Mutational analysis of a nanobody designed against a bacterial methyltransferase-domain protein

The target is a bacterial methylated-DNA-[protein]-cysteine S-methyltransferase DNA binding domain-containing protein.

Target sequence: MIGPNFYERVYDFVRQVPRGQVVTYGQVAACLGAPRSSRAVGYALRALTADNDVPWHRVVNHRGQISPRYPAESPMLQRLLLEDEGVRFDTQSRIDLSVYRWHPEEAGM

Starting nanobody, numbered sequentially along the chain: QLQLVESGGGLVQAGGSMRLSCAASRNVVDDFVGWHRQAPGKQRELVAKIVDKYTDYADSVKGRFTISRDNTKNTVYLQMNSLKVEDTAVYYCAAIDRRTYRMYWGQGTQVTVSS

Co-folded model of the target and the binder:
Amino acid sequence: MIGPNFYERVYDFVRQVPRGQVVTYGQVAACLGAPRSSRAVGYALRALTADNDVPWHRVVNHRGQISPRYPAESPMLQRLLLEDEGVRFDTQSRIDLSVYRWHPEEAGM
Amino acid sequence: QLQLVESGGGLVQAGGSMRLSCAASRNVVDDFVGWHRQAPGKQRELVAKIVDKYTDYADSVKGRFTISRDNTKNTVYLQMNSLKVEDTAVYYCAAIDRRTYRMYWGQGTQVTVSS
């Protein structure tokens, strides 16, 4: 499942996520043909350097929450970036995935 | 690679005023720049932000604090008026590079408001 260039494939996929929308770690893994590899997606995003343009902040967990497990930048930074893009969090710090989750299958029609 | 250096903190009596400065190592006009504070035993909180010409403030400081920028000096300021004891905290300047989605922090400056 995880082939060579998996990190670059994660980065290429995440670059496609539109501003103001999100995907889950599991969604990225599944779309790349590695549906059990959501942790590897997290590690790929953690490996980004300061000069990379990948919108890592648009990847959240399956509950619509900012994950504390993948310590890329601080959770506060991710929230600030998402709010700047118009993403709203509820009182339990969750994003309504029915509103904000990107569906590339629908966009590809 | 962005370096931020805060200055201007210190001791001030309640009701007084103080201005903090955040000197940046490059122009930050296109960055999201904010002032954060952390009181003892509390979580760090954003109190003021500026991006382009738009500003916003936490409710606890609205009407008392003003964020501004001098692009000729690559410096962001926080003017703090009508200071209260609860404003006592370490104040941090932070900037978000909106092209690379990275955040940079200063080392912080202590503000102590005495009654």

All structures and binding outcomes are computed predictions, not measurements.

The first variant, Arg99Tyr+Tyr104Phe, alters the binder's CDR3 loop, where Arg99 only grazes target Asp53 and Tyr104 only grazes target Ala50. The pair is predicted to impair binding, so the starting design remains the current lead. The variant has no reliably modeled pose, and such marginal contacts do not explain the loss.

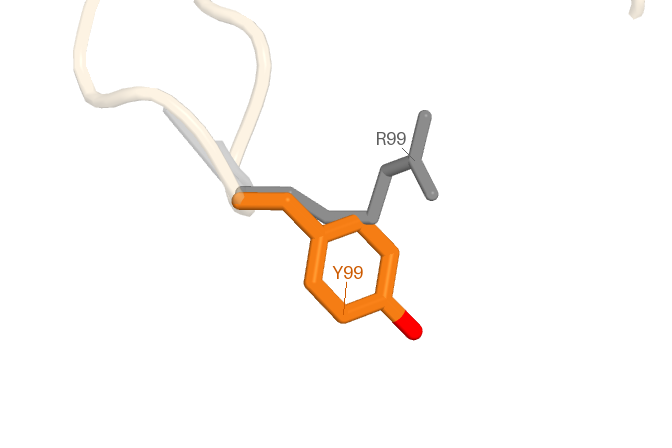
Arg99Tyr is shown with the old side chain gray and the new one orange; target residues, blue in close-ups, are too distant to appear here. In every panel, a dashed line is a polar contact in that particular model; the description keeps to bonds found in a majority of the models.

Tyr101Phe removes the hydroxyl from a CDR3 residue that lies against the target loop from Asp53 to His57 and against target Leu81, with a backbone hydrogen bond to target Trp56. With this mutation we expect steady binding, and the lead is unchanged. Phenylalanine keeps all these contacts, suggesting that the hydroxyl contributes little.

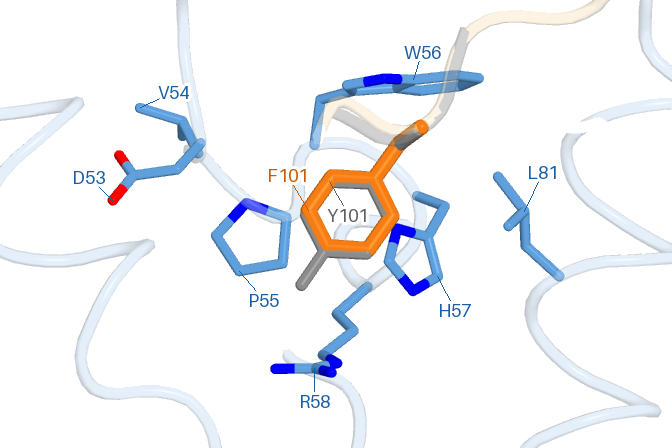
Tyr101Phe is shown with target Asp53 through Arg58 and Leu81.

Met103Leu replaces a CDR3 side chain that rests on the target's helical residues Met76 and Leu77. Predicted binding deteriorates sharply. No dependable pose emerges, and since both side chains are hydrophobic, the likely problem is leucine's shorter, branched shape.

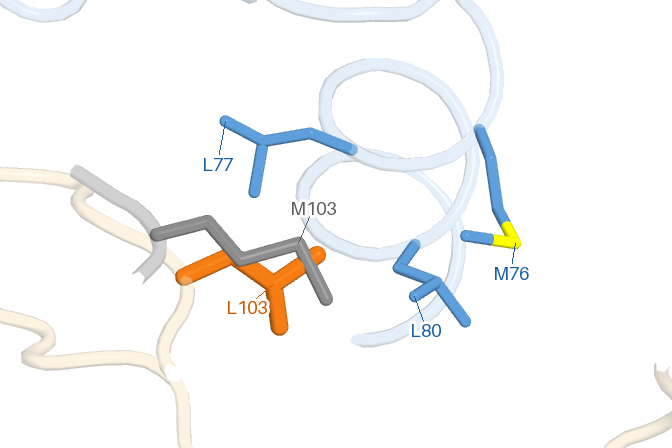
Met103Leu is shown with target Met76, Leu77 and Leu80.

Met103Val puts a smaller side chain at the same contact with target Met76 and Leu77. This variant is expected to bind far less tightly than the current lead. Its placement is uncertain, but valine may be too short to reach the helix as methionine does.

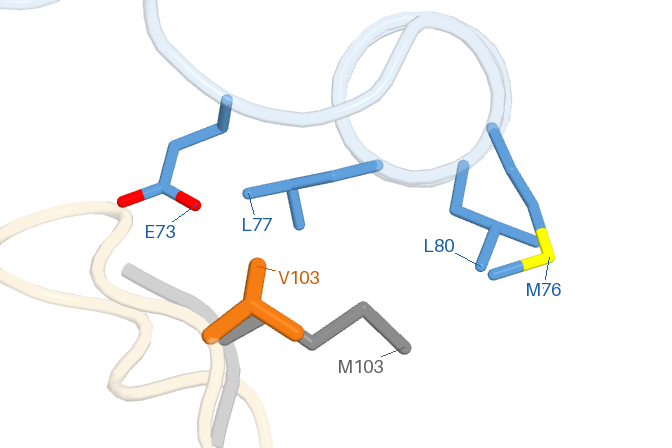
Met103Val is overlaid on the earlier design's pose, with target Glu73, Met76, Leu77 and Leu80.

Met103Ile offers target Met76 and Leu77 a side chain close to methionine in volume but branched near the backbone. Computed affinity decreases, though less than with leucine or valine, and Met103 stays. The pose is again unresolved, and the series suggests that hydrophobic bulk cannot replace a long, flexible chain.

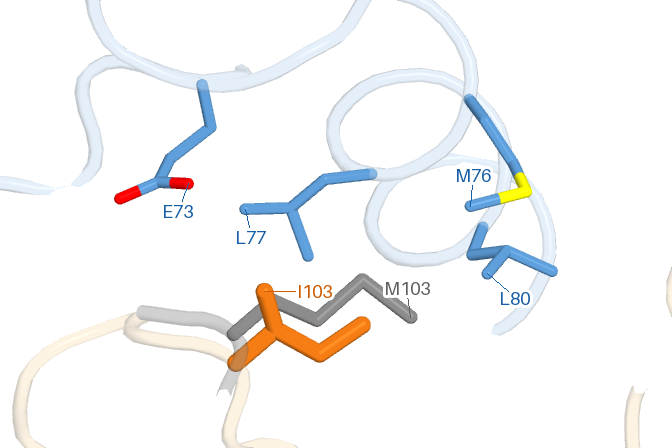
Met103Ile is shown with target Glu73, Met76, Leu77 and Leu80.

Tyr101Leu substitutes an aliphatic side chain for the ring that meets target Asp53 to His57 and Leu81. It is predicted to come out far behind the current lead. The model cannot place the variant with confidence, and leucine probably lacks the broad, flat face that suits this loop.

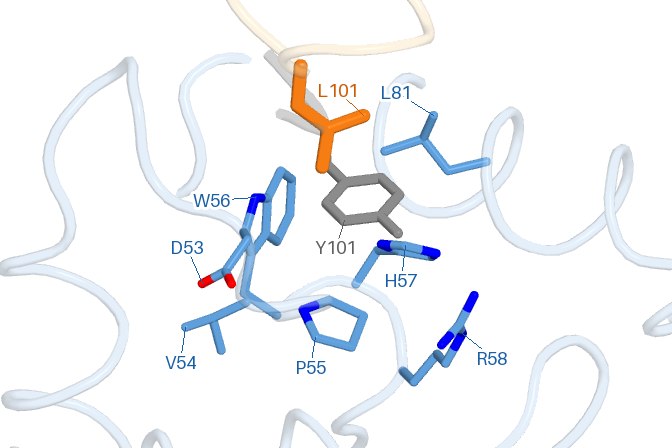
Tyr101Leu is shown with target Asp53 through Arg58 and Leu81.

Ile96Leu+Thr100His changes CDR3 at Ile96, which sits against target Leu77, Leu80 and Leu81, and at Thr100, which brushes target Ala50, Asn52 and Trp56. The combination impairs modeled binding and is not kept. No reliable contacts can be assigned. Altered branching at position 96 may fit the leucine patch poorly, but its effect cannot be separated from that of the histidine.

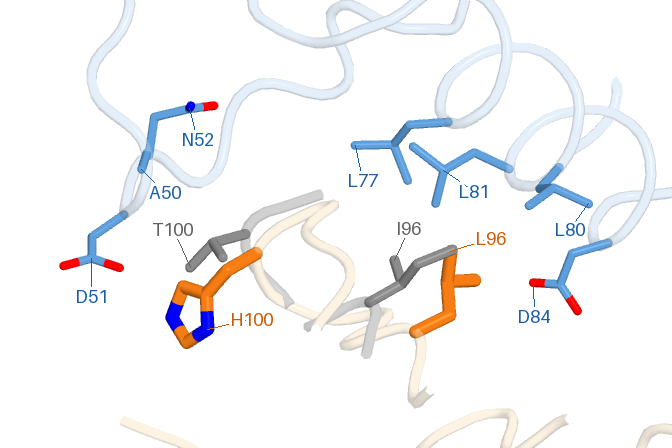
Ile96Leu+Thr100His is shown with target Ala50 through Asn52, Leu77, Leu80, Leu81 and Asp84.

Arg99Asn+Arg102Lys replaces two CDR3 arginines. Arg99 is peripheral, whereas Arg102 hydrogen bonds to the backbone of target Thr49, touches target Ala50 and forms a salt bridge with target Glu73. With both mutations we expect much looser binding. The pose is uncertain. Lysine keeps the charge but may not reproduce arginine's hydrogen bonding, although losing Arg99 could also matter, as both variants lacking it fall behind.

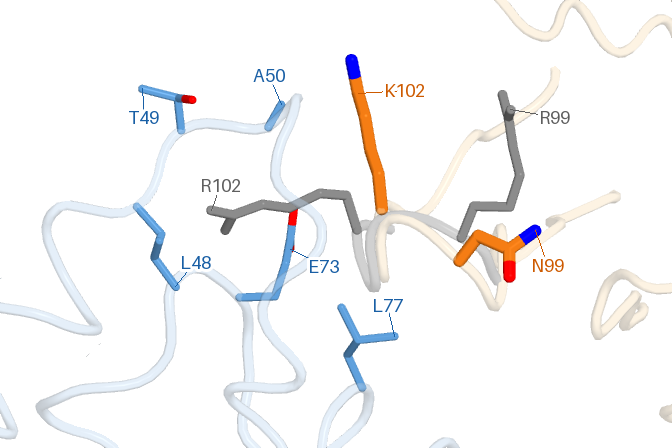
Arg99Asn+Arg102Lys is shown with target Leu48 through Ala50, Glu73 and Leu77.

Thr100Arg places a long, positive side chain where threonine only skims target Ala50, Asn52 and Trp56. Predicted binding improves, and this variant becomes the current lead. Arg100 hydrogen bonds to the backbone of target Asp51. Its length probably lets it engage the loop, and its charge should suit the aspartates there.

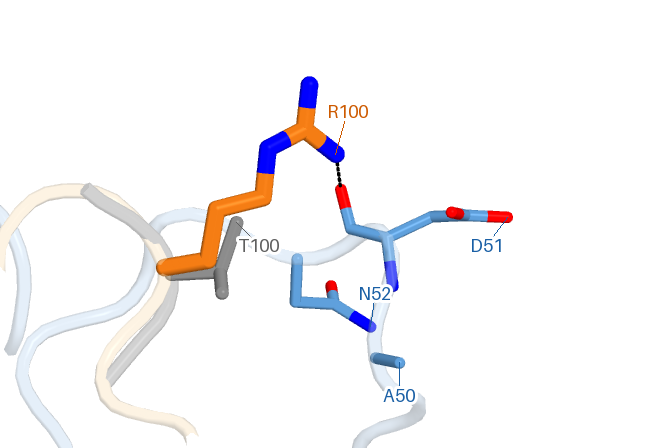
Thr100Arg is shown with target Ala50, Asp51 and Asn52.

Tyr101Asn, made in this new background, puts a small amide in place of the ring contacting target Asp53 to His57 and Leu81. The variant is predicted to bind far less tightly than the current lead. It adopts no convincing pose, probably because asparagine supplies too little nonpolar surface.

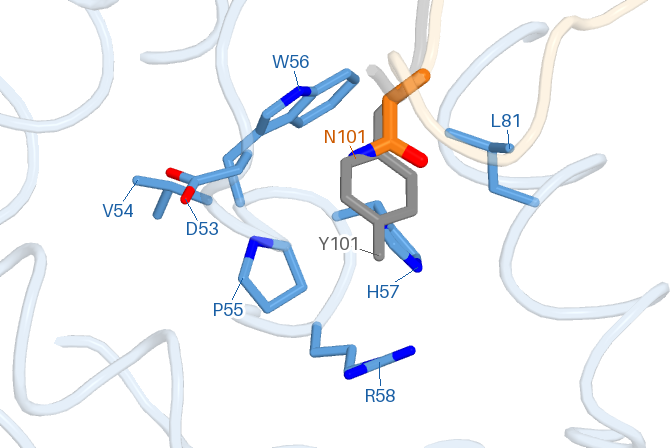
Tyr101Asn is shown with target Asp53 through Arg58 and Leu81.

Tyr54Arg+Tyr101Phe changes a CDR2 tyrosine with no persistent target contact and removes the hydroxyl from the ring beside target Asp53 to His57 and Leu81. Computed affinity increases, and both mutations join Thr100Arg in the current lead. Phe101 preserves the tyrosine's contacts, Arg54 makes no stable contact, and binder Phe32 regains a contact with target Leu80 seen in the starting design. Tyr101Phe alone was neutral in the earlier background, which hints at a role for Arg54, perhaps through distant attraction to acidic target residues, but no variant isolates it.

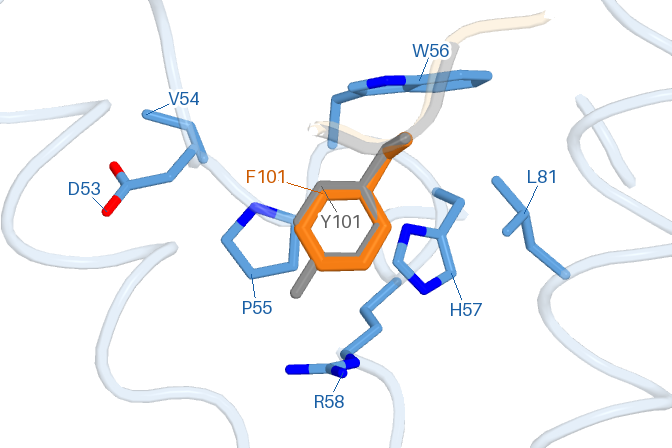
Tyr101Phe is shown with target Asp53 through Arg58 and Leu81.

Met103Tyr introduces an aromatic ring where methionine meets target Met76 and Leu77. It is predicted to fall far behind the current lead. No trustworthy pose results. A rigid ring presumably adapts to this helical surface no better than the branched side chains do.

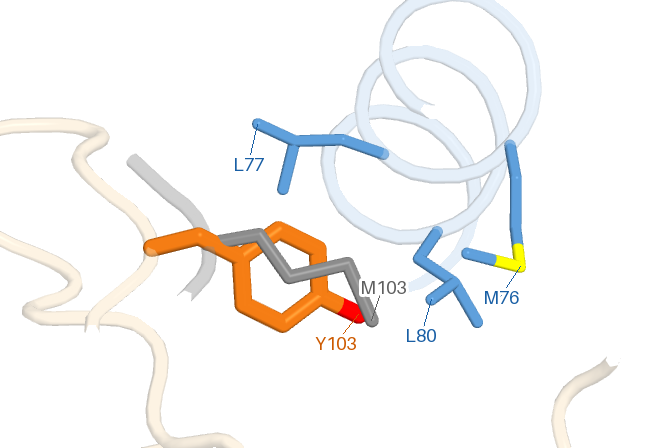
Met103Tyr is shown with target Met76, Leu77 and Leu80.

Phe32Ile exchanges the CDR1 ring that touches target Leu80 for a smaller, branched side chain. It improves predicted binding and is carried into the current lead. Ile32 lies against target Asp84, while binder Met103 loses contact with target Met76. The smaller residue may let the binder settle differently on the helix, though the contacts alone do not explain the gain.

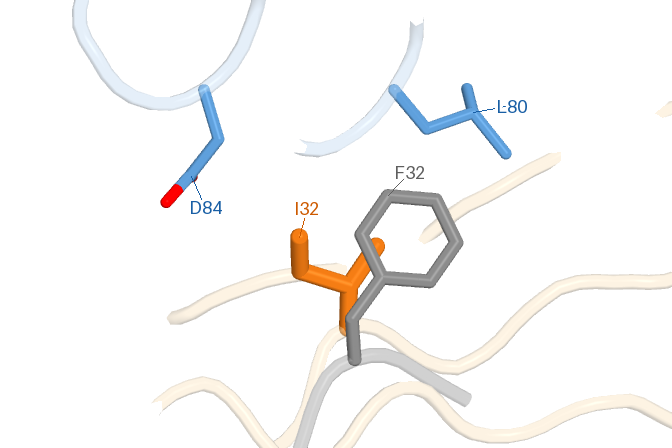
Phe32Ile is shown with target Leu80 and Asp84.

Phe101Trp enlarges the ring that contacts target Asp53 to His57 and Leu81. With this mutation we expect much looser binding. Tryptophan touches the same residues, but the backbone hydrogen bond to target Trp56 disappears, possibly because the larger ring displaces the main chain. A new salt bridge between binder Lys49 and target Glu83 evidently does not compensate.

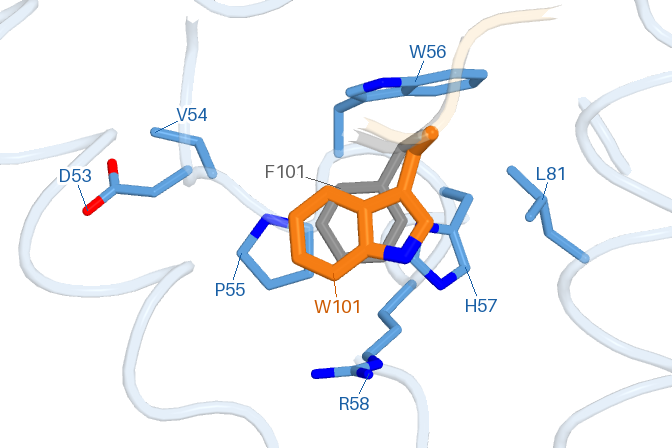
Phe101Trp is shown with target Asp53 through Arg58 and Leu81.

Phe101Gln replaces the same ring, set between the target loop and Leu81, with a flexible polar chain. Modeled binding deteriorates sharply, and Phe101 is retained. Glutamine hydrogen bonds to target His57 and the backbone of target Val54 and still touches Leu81, but loses the broad loop packing and the bond to Trp56. Elsewhere, binder Lys49 pairs with target Glu83, and binder Arg98 gains packing against target Asp84. These additions appear to be worth less than the ring's fit.

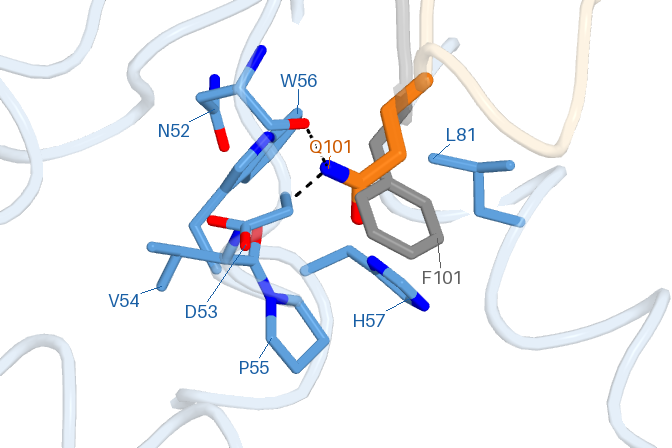
Phe101Gln is shown with target Asn52 through His57 and Leu81.

Arg100Asn shortens and neutralizes a residue that, in the current lead, forms a salt bridge with target Asp51. Predicted affinity holds, and the lead keeps Arg100. Asn100 hydrogen bonds to the backbone of target Ala50, while binder Arg102 gains contact with target Thr49 and recovers its salt bridge to target Glu73. These interactions may offset the lost charge pair.

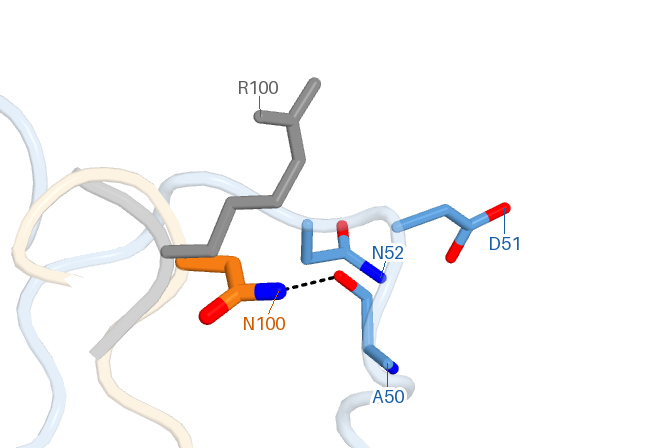
Arg100Asn is shown with target Ala50, Asp51 and Asn52.

Ile32Lys+Ile96Leu adds a positive charge where Ile32 touches target Asp84 and reshapes the side chain facing target Leu77, Leu80 and Leu81. The variant is expected to bind far less tightly than the current lead. Without a credible pose, there is no evidence that the lysine pairs with Asp84. Both variants containing Ile96Leu fall behind, which casts suspicion on that mutation without isolating it.

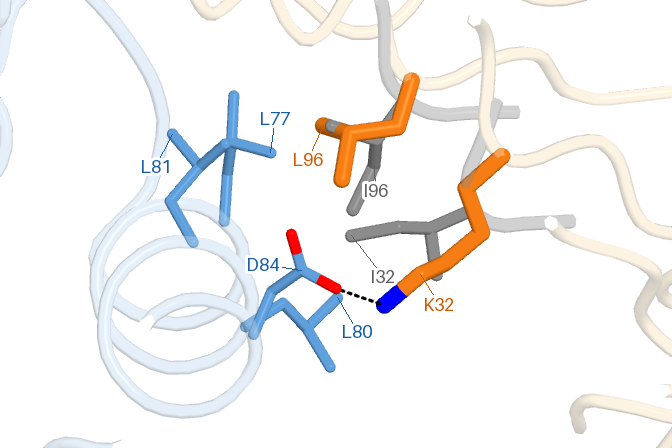
Ile32Lys+Ile96Leu is shown with target Leu77, Leu80, Leu81 and Asp84.

The best design in the series is Phe32Ile+Tyr54Arg+Thr100Arg+Tyr101Phe. It is predicted to bind far better than the starting nanobody, and its interface is modeled with confidence.

Final sequence: QLQLVESGGGLVQAGGSMRLSCAASRNVVDDIVGWHRQAPGKQRELVAKIVDKRTDYADSVKGRFTISRDNTKNTVYLQMNSLKVEDTAVYYCAAIDRRRFRMYWGQGTQVTVSS

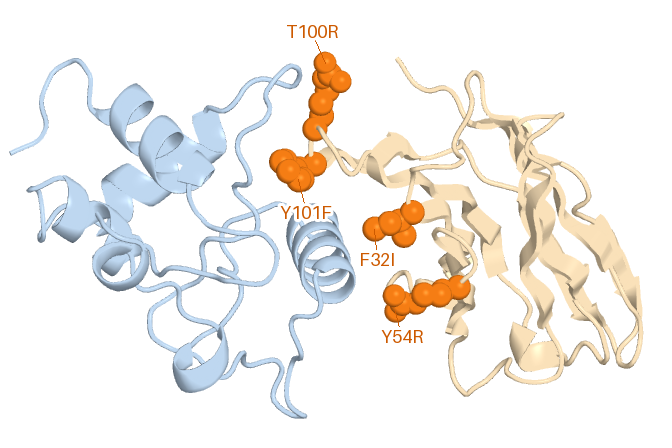
The whole final complex is shown with the target pale blue, the binder pale orange and the side chains that differ from the start as orange spheres.

The predictions favor a binder whose CDR3 spans the target's Ala50 to His57 loop and its helical surface from Glu73 to Asp84. Binder position 101 needs a single six-membered aromatic ring, phenylalanine or tyrosine, with its backbone bonded to target Trp56. Position 103 favors methionine against target Leu77, and isoleucine is the safer choice at 96, on the target's leucine patch. Isoleucine is preferred to phenylalanine at 32, and position 100 suits a polar residue that bonds to the loop, either arginine or asparagine.

Around this core, the final model has binder Arg98 paired with target Asp84 despite the like charge of nearby target Arg19. The binder's framework residues His36 and Trp105 rest on target Met76, and Trp105 also hydrogen bonds to target Glu73, although none of these binder positions is varied. The predictions argue against leucine, amides or tryptophan at 101 and against branched residues or tyrosine at 103. On the weaker evidence of paired mutations, they also favor keeping the binder's arginines at 54, 99 and 102.